The target was a Nudix hydrolase domain-containing protein from Chloroflexota. Its site combined strands and loops bearing nonpolar side chains, such as V31, F129 and W193, with charged residues including R34, R128 and E150.

Target sequence: MMGQSPTTVQTVRDALQFPLPGHAARLSMAVRPRPGDRPDLPDPCPHEAAVLVLLYEREGQLVIPVTLRTQTVETHKGQLSLPGGAREPQDSDFAQTALRETCEELGIPENVLEIWGALTPLFIPPSRFCVHPYVGYASGVLALRPDPNEVAEVIEVPLQHLLDPATRQVETHVRGNQRFQVPFYRVASQKIWGATAMILGEFLALLSTAQGSGGRSA

The starting binder was an 88-residue minibinder: MSEEMRRLRRFVYSDWFNAEYMDTEDLEEFFNEYIELLLERIEDPEVKREAERRAEEIRRLFRRVKNDEDRERAVDAIFELFDFIFNS

Structure prediction before any mutation:
């Protein structure tokens, strides 16, 4: 741990007033190669989803919850993801999608959540989803009540842990006859990678830009 | 929509937007597993027959994939079918 001044709630909120670092900042956490990667969204987007980088205090530090969904099919084991989901007709905008899905996933009331801003939308090439990430804050002492039929685990990741450069690691994955370099954030015995890591990568870069002398990636 | 079908809708969309380095064969296998679960739970026989027809057409699209555009067409057809099922 670097022992630096902790990032505060206000620091995060202020950072969202700066220009977003964008797709370039996310590429440090992209799987390589990432076939079909693009910095912009298709027009129109074939499929739409939203996710939330939710912050709240737990035992004196800011944490970000990520979830592991229960497994339904053999060919796909869940991965740690930001809470979120696909847009539904009742959602007036993607921020409402992010808010609704987060509250449902974590079992928390909507009235404690504030959406503070958006991050850069991200295209997921294999599924052709456009993901709209938001940053939000929950006040008070949260009691999470995830639905065990839907959520296998919730991990509350300390923001300071993500800001530690040692948390980012890279490994090789082999899929069929292809090799991929997979950056990830290590969280205990688990790994955050893929689209979730890319979104967090932009968020961490934004914090660095707002606080510092050069916008270093975390 | 039944509670089980609502849950499957969430799972389908959650699994698919986390589909980073899946290749064409992975996508087809993933489709086949989910469509099997969905077809078992369709109550309306006309909806079920149409879903079965579209599922077979999607399998034909996968067999003919030669390039990225073909794969994209197959993926889009999957979600059009899933939307048809969930909104029926």
């Amino acid at each position: 741990m670097m022992g630096q001044s902790p990032t505060t709630v206000q620091t995060v909120r202020d950072a969202l007033q700066f220009p977003l670092p964008g797709h370039a900042a996310r590429l440090s956490m992209a799987v390589r190669p990432r076939p079909g990667d693009r910095p912009d969204l298709p027009d129109p987007c074939p499929h739409e989803a939203a996710v939330l980088v939710l912050l709240y205090e737990r035992e004196g530090q800011l944490v970000i919850p990520v979830t592991l969904r229960t497994q339904t099919v053999e060919t796909h084991k869940g991965q740690l993801s930001l809470p979120g989901g696909a847009r539904e007709p009742q959602d007036s905008d993607f921020a409402q999608t992010a808010l609704r899905e987060t509250c449902e996933e974590l079992g928390i009331p909507e009235n404690v959540l504030e959406i503070w801003g958006a991050l850069t939308p991200l295209f997921i090439p294999p599924s052709r989803f456009c993901v709209h990430p938001y940053v939000g804050y929950a006040s008070g002492v949260l009691a999470l009540r995830p639905d065990p039929n839907e959520v296998a685990e919730v991990i509350e990741v300390p923001l300071q842990h993500l800001l530690d450069p040692a948390t980012r690691q890279v490994e090789t994955h082999v899929r069929g006859n292809q090799r991929f370099q997979v950056p990830f954030y290590r969280v205990a015995s688990q790994k955050i990678w893929g689209a979730t890591a890319m979104i967090l990568g932009e968020f961490l870069a934004l914090l660095s830009t707002a606080q510092g002398s050069g916008g270093r990636s975390a | 929509m039944s509670e089980e079908m609502r849950r499957l809708r969430r799972f389908v969309y959650s699994d698919w937007f986390n589909a980073e380095y899946m290749d064409t064969e992975d996508l087809e296998e993933f489709f086949n597993e989910y469509i099997e679960l969905l077809l078992e739970r369709i109550e309306d026989p006309e909806v079920k027959r149409e879903a079965e027809r579209r599922a077979e057409e999607i399998r034909r699209l996968f067999r003919r994939v030669k390039n990225d555009e073909d794969r994209e067409r197959a993926v889009d057809a999957i979600f059009e079918l899933f939307d048809f099922i969930f909104n029926s």

All the structures and outcomes here came from computation, and none was measured. Each mutant was compared with the working design, the best one up to that point.

## Mutant 1: E33Q

In the binder's second helix, E33 lay against target V73, E74 and T75, hydrogen bonding to the backbone there and to the T75 side chain. With E33Q, predicted affinity hardly moved, and the starting design stayed. Glutamine kept the backbone bonds, so the charge seemed dispensable.

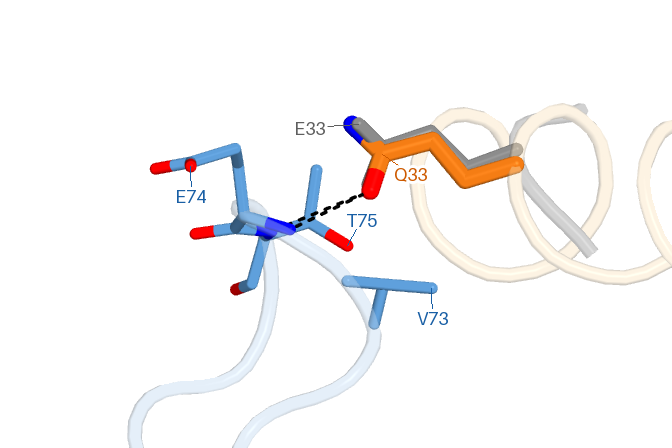
E33Q beside target V73, E74 and T75, with the old side chain gray, the new one orange and target residues blue. Dashes in these pictures mark polar contacts in a single prediction; a bond that most other predictions lack is treated as absent in the text.

## Mutant 2: E20D and E72D

Binder loop residue E20 formed a salt bridge with target R34 and touched W193 and G194, while E72, in the fourth helix, paired with target R128. Shortening both to aspartate was predicted to be tolerated, without a gain worth keeping. Both salt bridges survived, although D20 no longer reached W193.

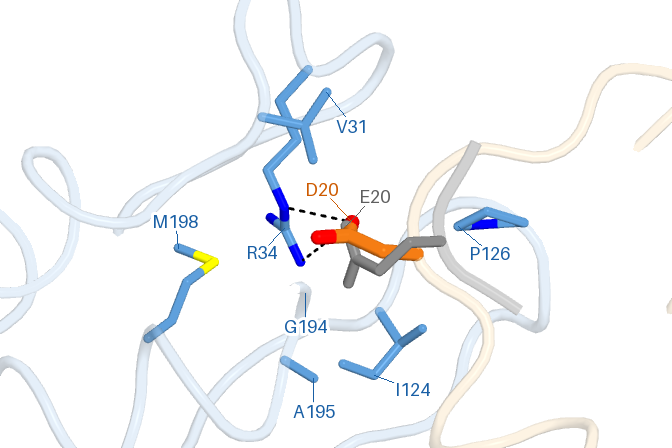
E20D among target residues including V31, R34 and G194.

## Mutant 3: E20R and L27F

E20R reversed the charge facing target R34, and L27F enlarged a second-helix residue that only grazed target P126. The pair was strongly disfavored by the calculation and dropped. No reliable bound arrangement emerged. Repulsion between the arginines was a plausible cause, but crowding by the phenylalanine could also have contributed.

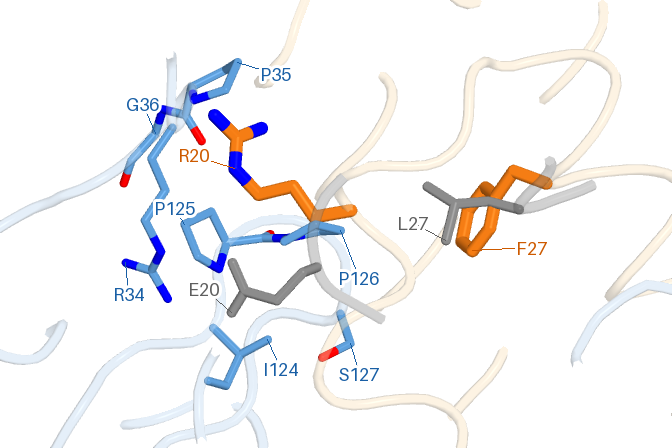
E20R and L27F overlaid on the earlier design's pose, near target R34, I124 and P126.

## Mutant 4: A19F

Binder loop residue A19 made only glancing contact with target I124, P126 and S127. When it became phenylalanine, predicted affinity fell, and the substitution was discarded. The ring settled on target H76, while binder D15 lost its salt bridge to R69 and binder N18 its hydrogen bond to S81. The bulk may have disturbed the loop, although those same bonds were also lost harmlessly in mutant 1.

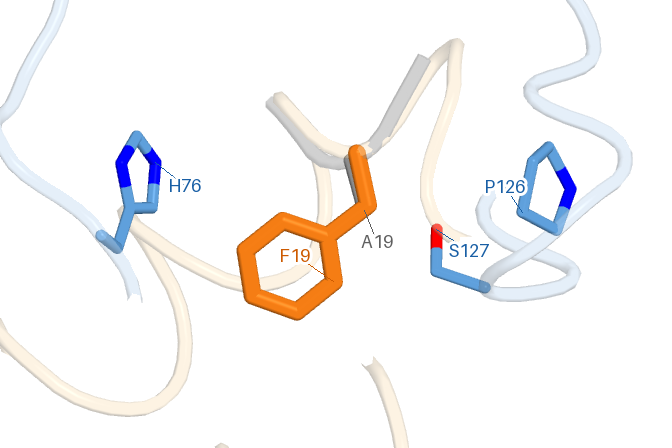
A19F with target H76, P126 and S127.

## Mutant 5: A19D and E33D

Here A19D put a charge on the residue skimming target I124 and P126, and E33D shortened the one bonded to the target's E74 and T75 backbone. Predicted affinity was lower, so neither was kept. D19 found no firm partner, and D33 lost the backbone bonds while retaining a hydrogen bond to T75. Either substitution could have been responsible.

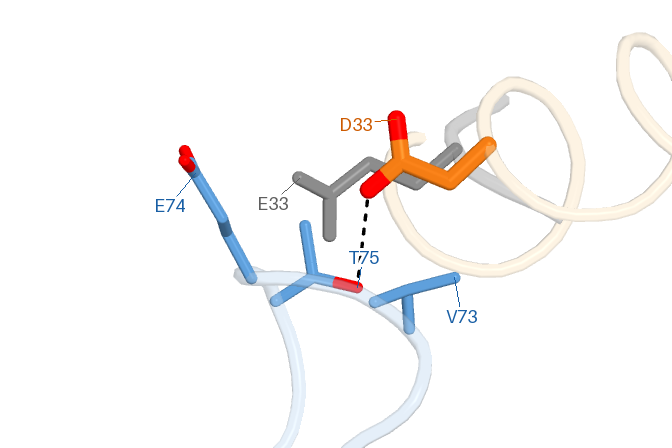
E33D beside target V73, E74 and T75.

## Mutant 6: E72D

This time the binder's E72, which lay against target R128 and formed a salt bridge with it, was shortened alone. E72D was predicted to stabilize the complex and entered the working design. Aspartate made the same contacts, so these did not explain the gain; perhaps a shorter side chain had less flexibility to lose. In hindsight, E20D may have cancelled this benefit in mutant 2.

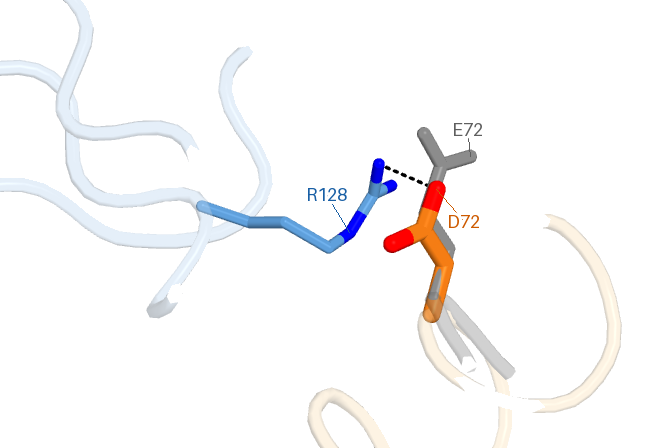
E72D next to target R128.

## Mutant 7: F17I and F30M

F17, in the binder's first helix, sat against target A49, V51, G85, F129 and V131, and F30, in the second, rested on target H76. With isoleucine and methionine in their respective places, predicted affinity rose, and both were carried forward. I17 retained A49, F129 and V131, while M30 touched T75 as well as H76. Smaller or more adaptable nonpolar side chains may have fitted more comfortably, but the credit belonged to the pair.

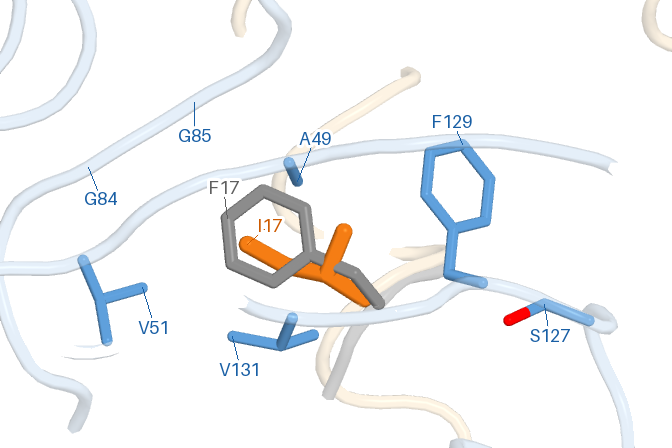
F17I among target residues including A49, V51, F129 and V131.

## Mutant 8: Y21L

The binder's loop residue Y21 touched target V31, H173, R175, F180 and W193, and hydrogen bonded to H173. The calculation favored Y21L, which joined the working design. Leucine gave up H173 but stayed against V31, F180 and W193, and its backbone bonded to R175. This largely nonpolar patch apparently suited a compact side chain.

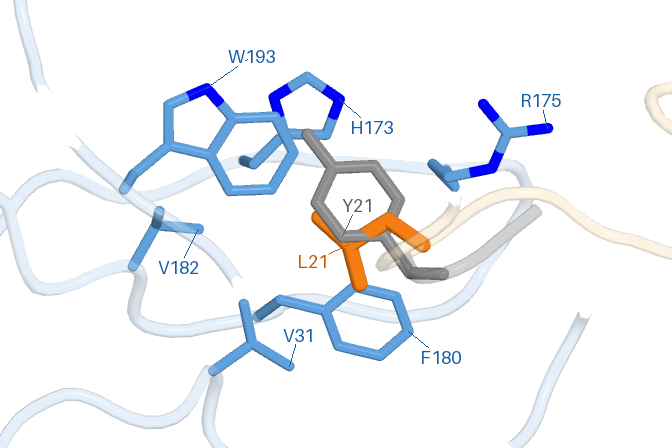
Y21L with target V31, H173, R175, F180 and W193.

## Mutant 9: D72N

D72N removed the charge from the binder's salt bridge with target R128. Predicted affinity was essentially unchanged, and aspartate remained. Asparagine still lay against R128, suggesting that a short side chain mattered more here than a charged one.

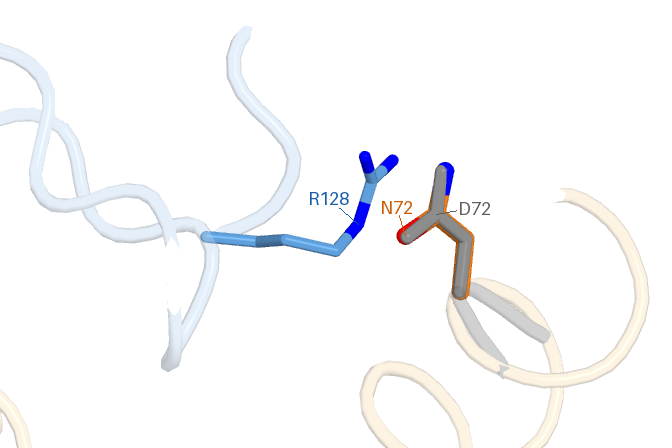
D72N next to target R128.

## Mutant 10: E20F

E20F placed an aromatic ring where the binder's glutamate had paired with target R34 and touched W193 and G194. It was predicted to be damaging and was set aside. The ring reached further, adding target V31, I124, A195 and M198, but the salt bridge was gone. Broader packing apparently could not make up for leaving R34 without that acidic partner.

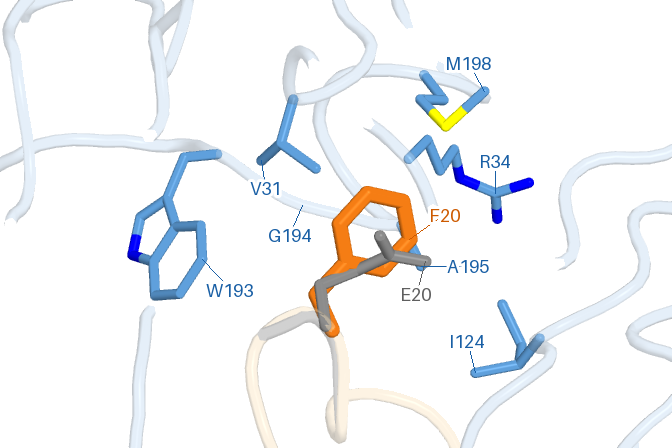
E20F among target V31, R34, I124, W193 and M198.

## Mutant 11: L21W

Binder L21, nestled against target V31, F180 and W193, was enlarged to tryptophan. This was predicted to destabilize the complex, so leucine stayed. W21 reached H173 and V182 but lost V31. Together with the earlier tyrosine, it suggested that large aromatic rings fitted this patch less well.

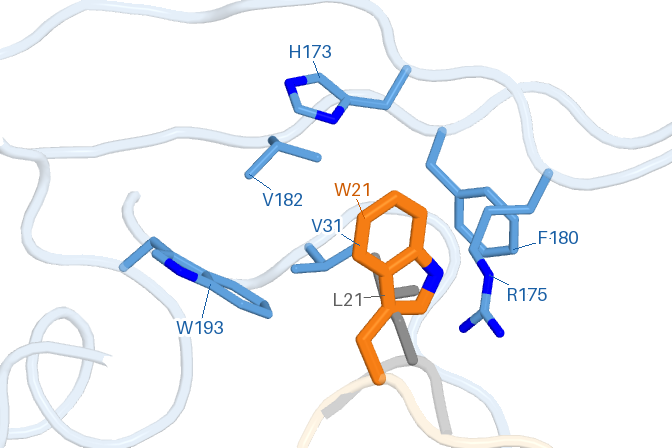
L21W with target V31, H173, F180, V182 and W193.

## Mutant 12: R7N

In the binder's first helix, R7 leaned on target N149 and E150. R7N proved neutral in the calculation and was not adopted. Asparagine scarcely reached E150, so the arginine's contacts probably contributed little.

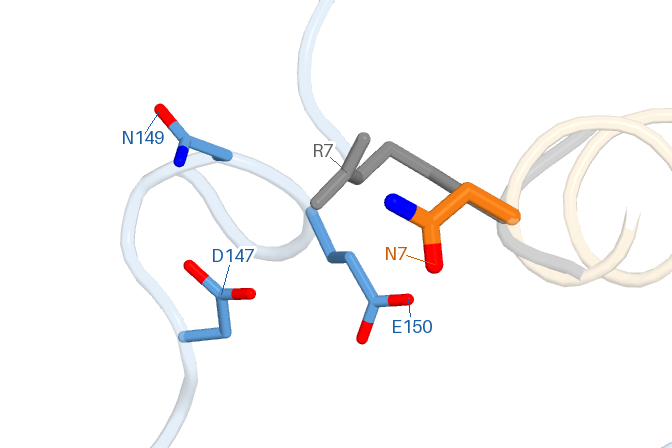
R7N near target D147, N149 and E150.

## Mutant 13: R10V

One turn along, binder R10 formed salt bridges with target E101, E104 and E150. Replacing it with valine was predicted to be tolerated, and the working design stayed as it was. Only packing against E150 remained. The contacts did not explain so small an effect, though the cost of stripping water from charged groups can offset what salt bridges provide.

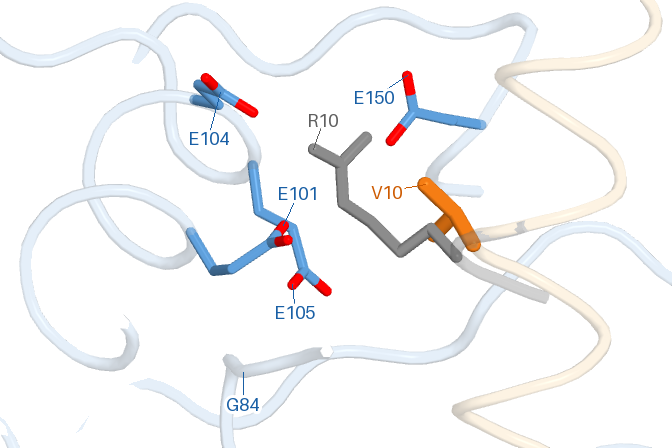
R10V facing target E101, E104, E105 and E150.

## Mutant 14: E20K and E80Y

E20K put a positive charge on the binder's partner for target R34, while E80Y changed a fourth-helix residue with no consistent target contact. Predicted affinity fell sharply, and the mutant was rejected. K20 lost R34, W193 and G194, making only a backbone hydrogen bond to R175, and Y80 found no steady partner. Charge reversal was the likelier cause, echoing mutant 3, though neither mutant tested it alone.

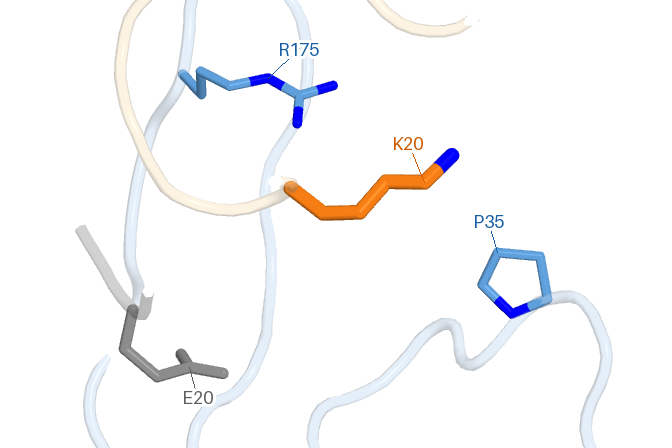
E20K near target P35 and R175, with the old binder overlaid on the new pose.

## Mutant 15: E80H

Binder E80, still without a lasting target contact, became histidine. Predicted affinity stayed about level, and glutamate was retained. H80 merely brushed target H47, consistent with a position at the rim of the interface.

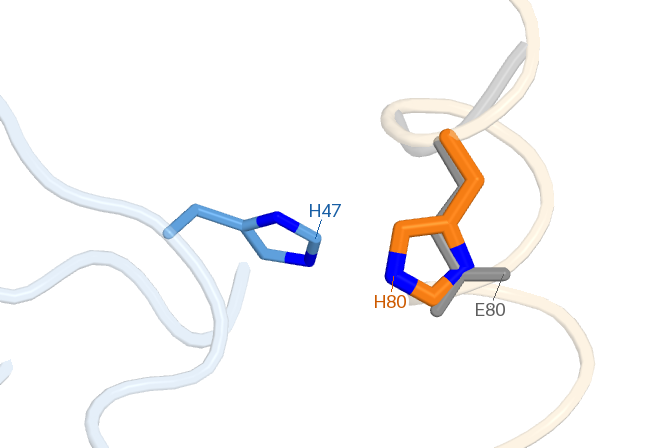
E80H near target H47.

## Mutant 16: E33L

E33L removed the polar group with which the binder hydrogen bonded to target T75 and to the backbone of E74 and T75. The calculation showed no clear preference, and the substitution was not kept. Leucine touched only V73. Those hydrogen bonds therefore seemed optional, or were compensated by nonpolar contact.

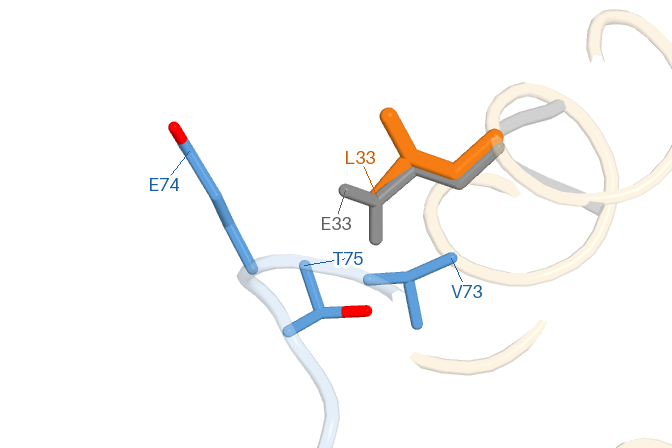
E33L beside target V73, E74 and T75.

## The resulting design and its target

The best design overall was mutant 8, carrying F17I, Y21L, F30M and E72D. Its predicted affinity was far higher than that of the start, and its interface was modelled with confidence.

Final sequence: MSEEMRRLRRFVYSDWINAELMDTEDLEEMFNEYIELLLERIEDPEVKREAERRAEEIRRLFRRVKNDEDRDRAVDAIFELFDFIFNS

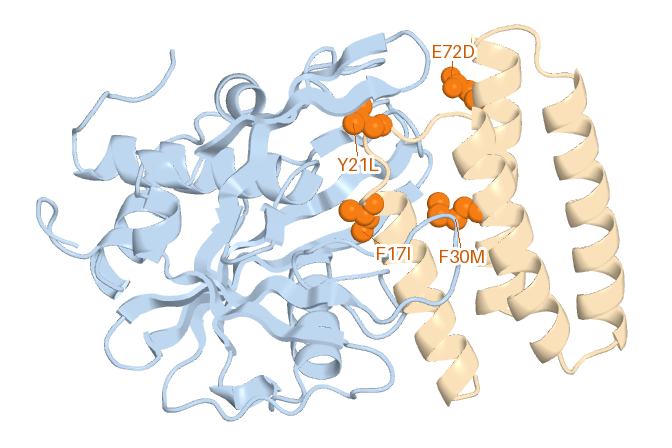
The final complex, with the target pale blue, the binder pale orange and side chains that differ from the start as orange spheres.

The predictions favored moderately sized nonpolar side chains on the binder: leucine at 21 against target V31, F180 and W193, and, tested only together, isoleucine at 17 against A49 and V131 with methionine at 30 against T75 and H76. They also favored an acid at binder position 20 facing target R34, probably glutamate, and a short aspartate or asparagine at 72 beside target R128.

Binder F11, Y13, W16, D76 and F79 also formed part of the modelled interface but were never varied. Positions 7, 10, 33 and 80 each accepted a single substitution with little predicted effect, even where salt bridges or hydrogen bonds disappeared. The calculations argued against large aromatic rings at loop positions 19, 20 and 21 and, on evidence from paired substitutions, against an acid at 19 combined with a shortened one at 33, and especially against a positive charge at 20.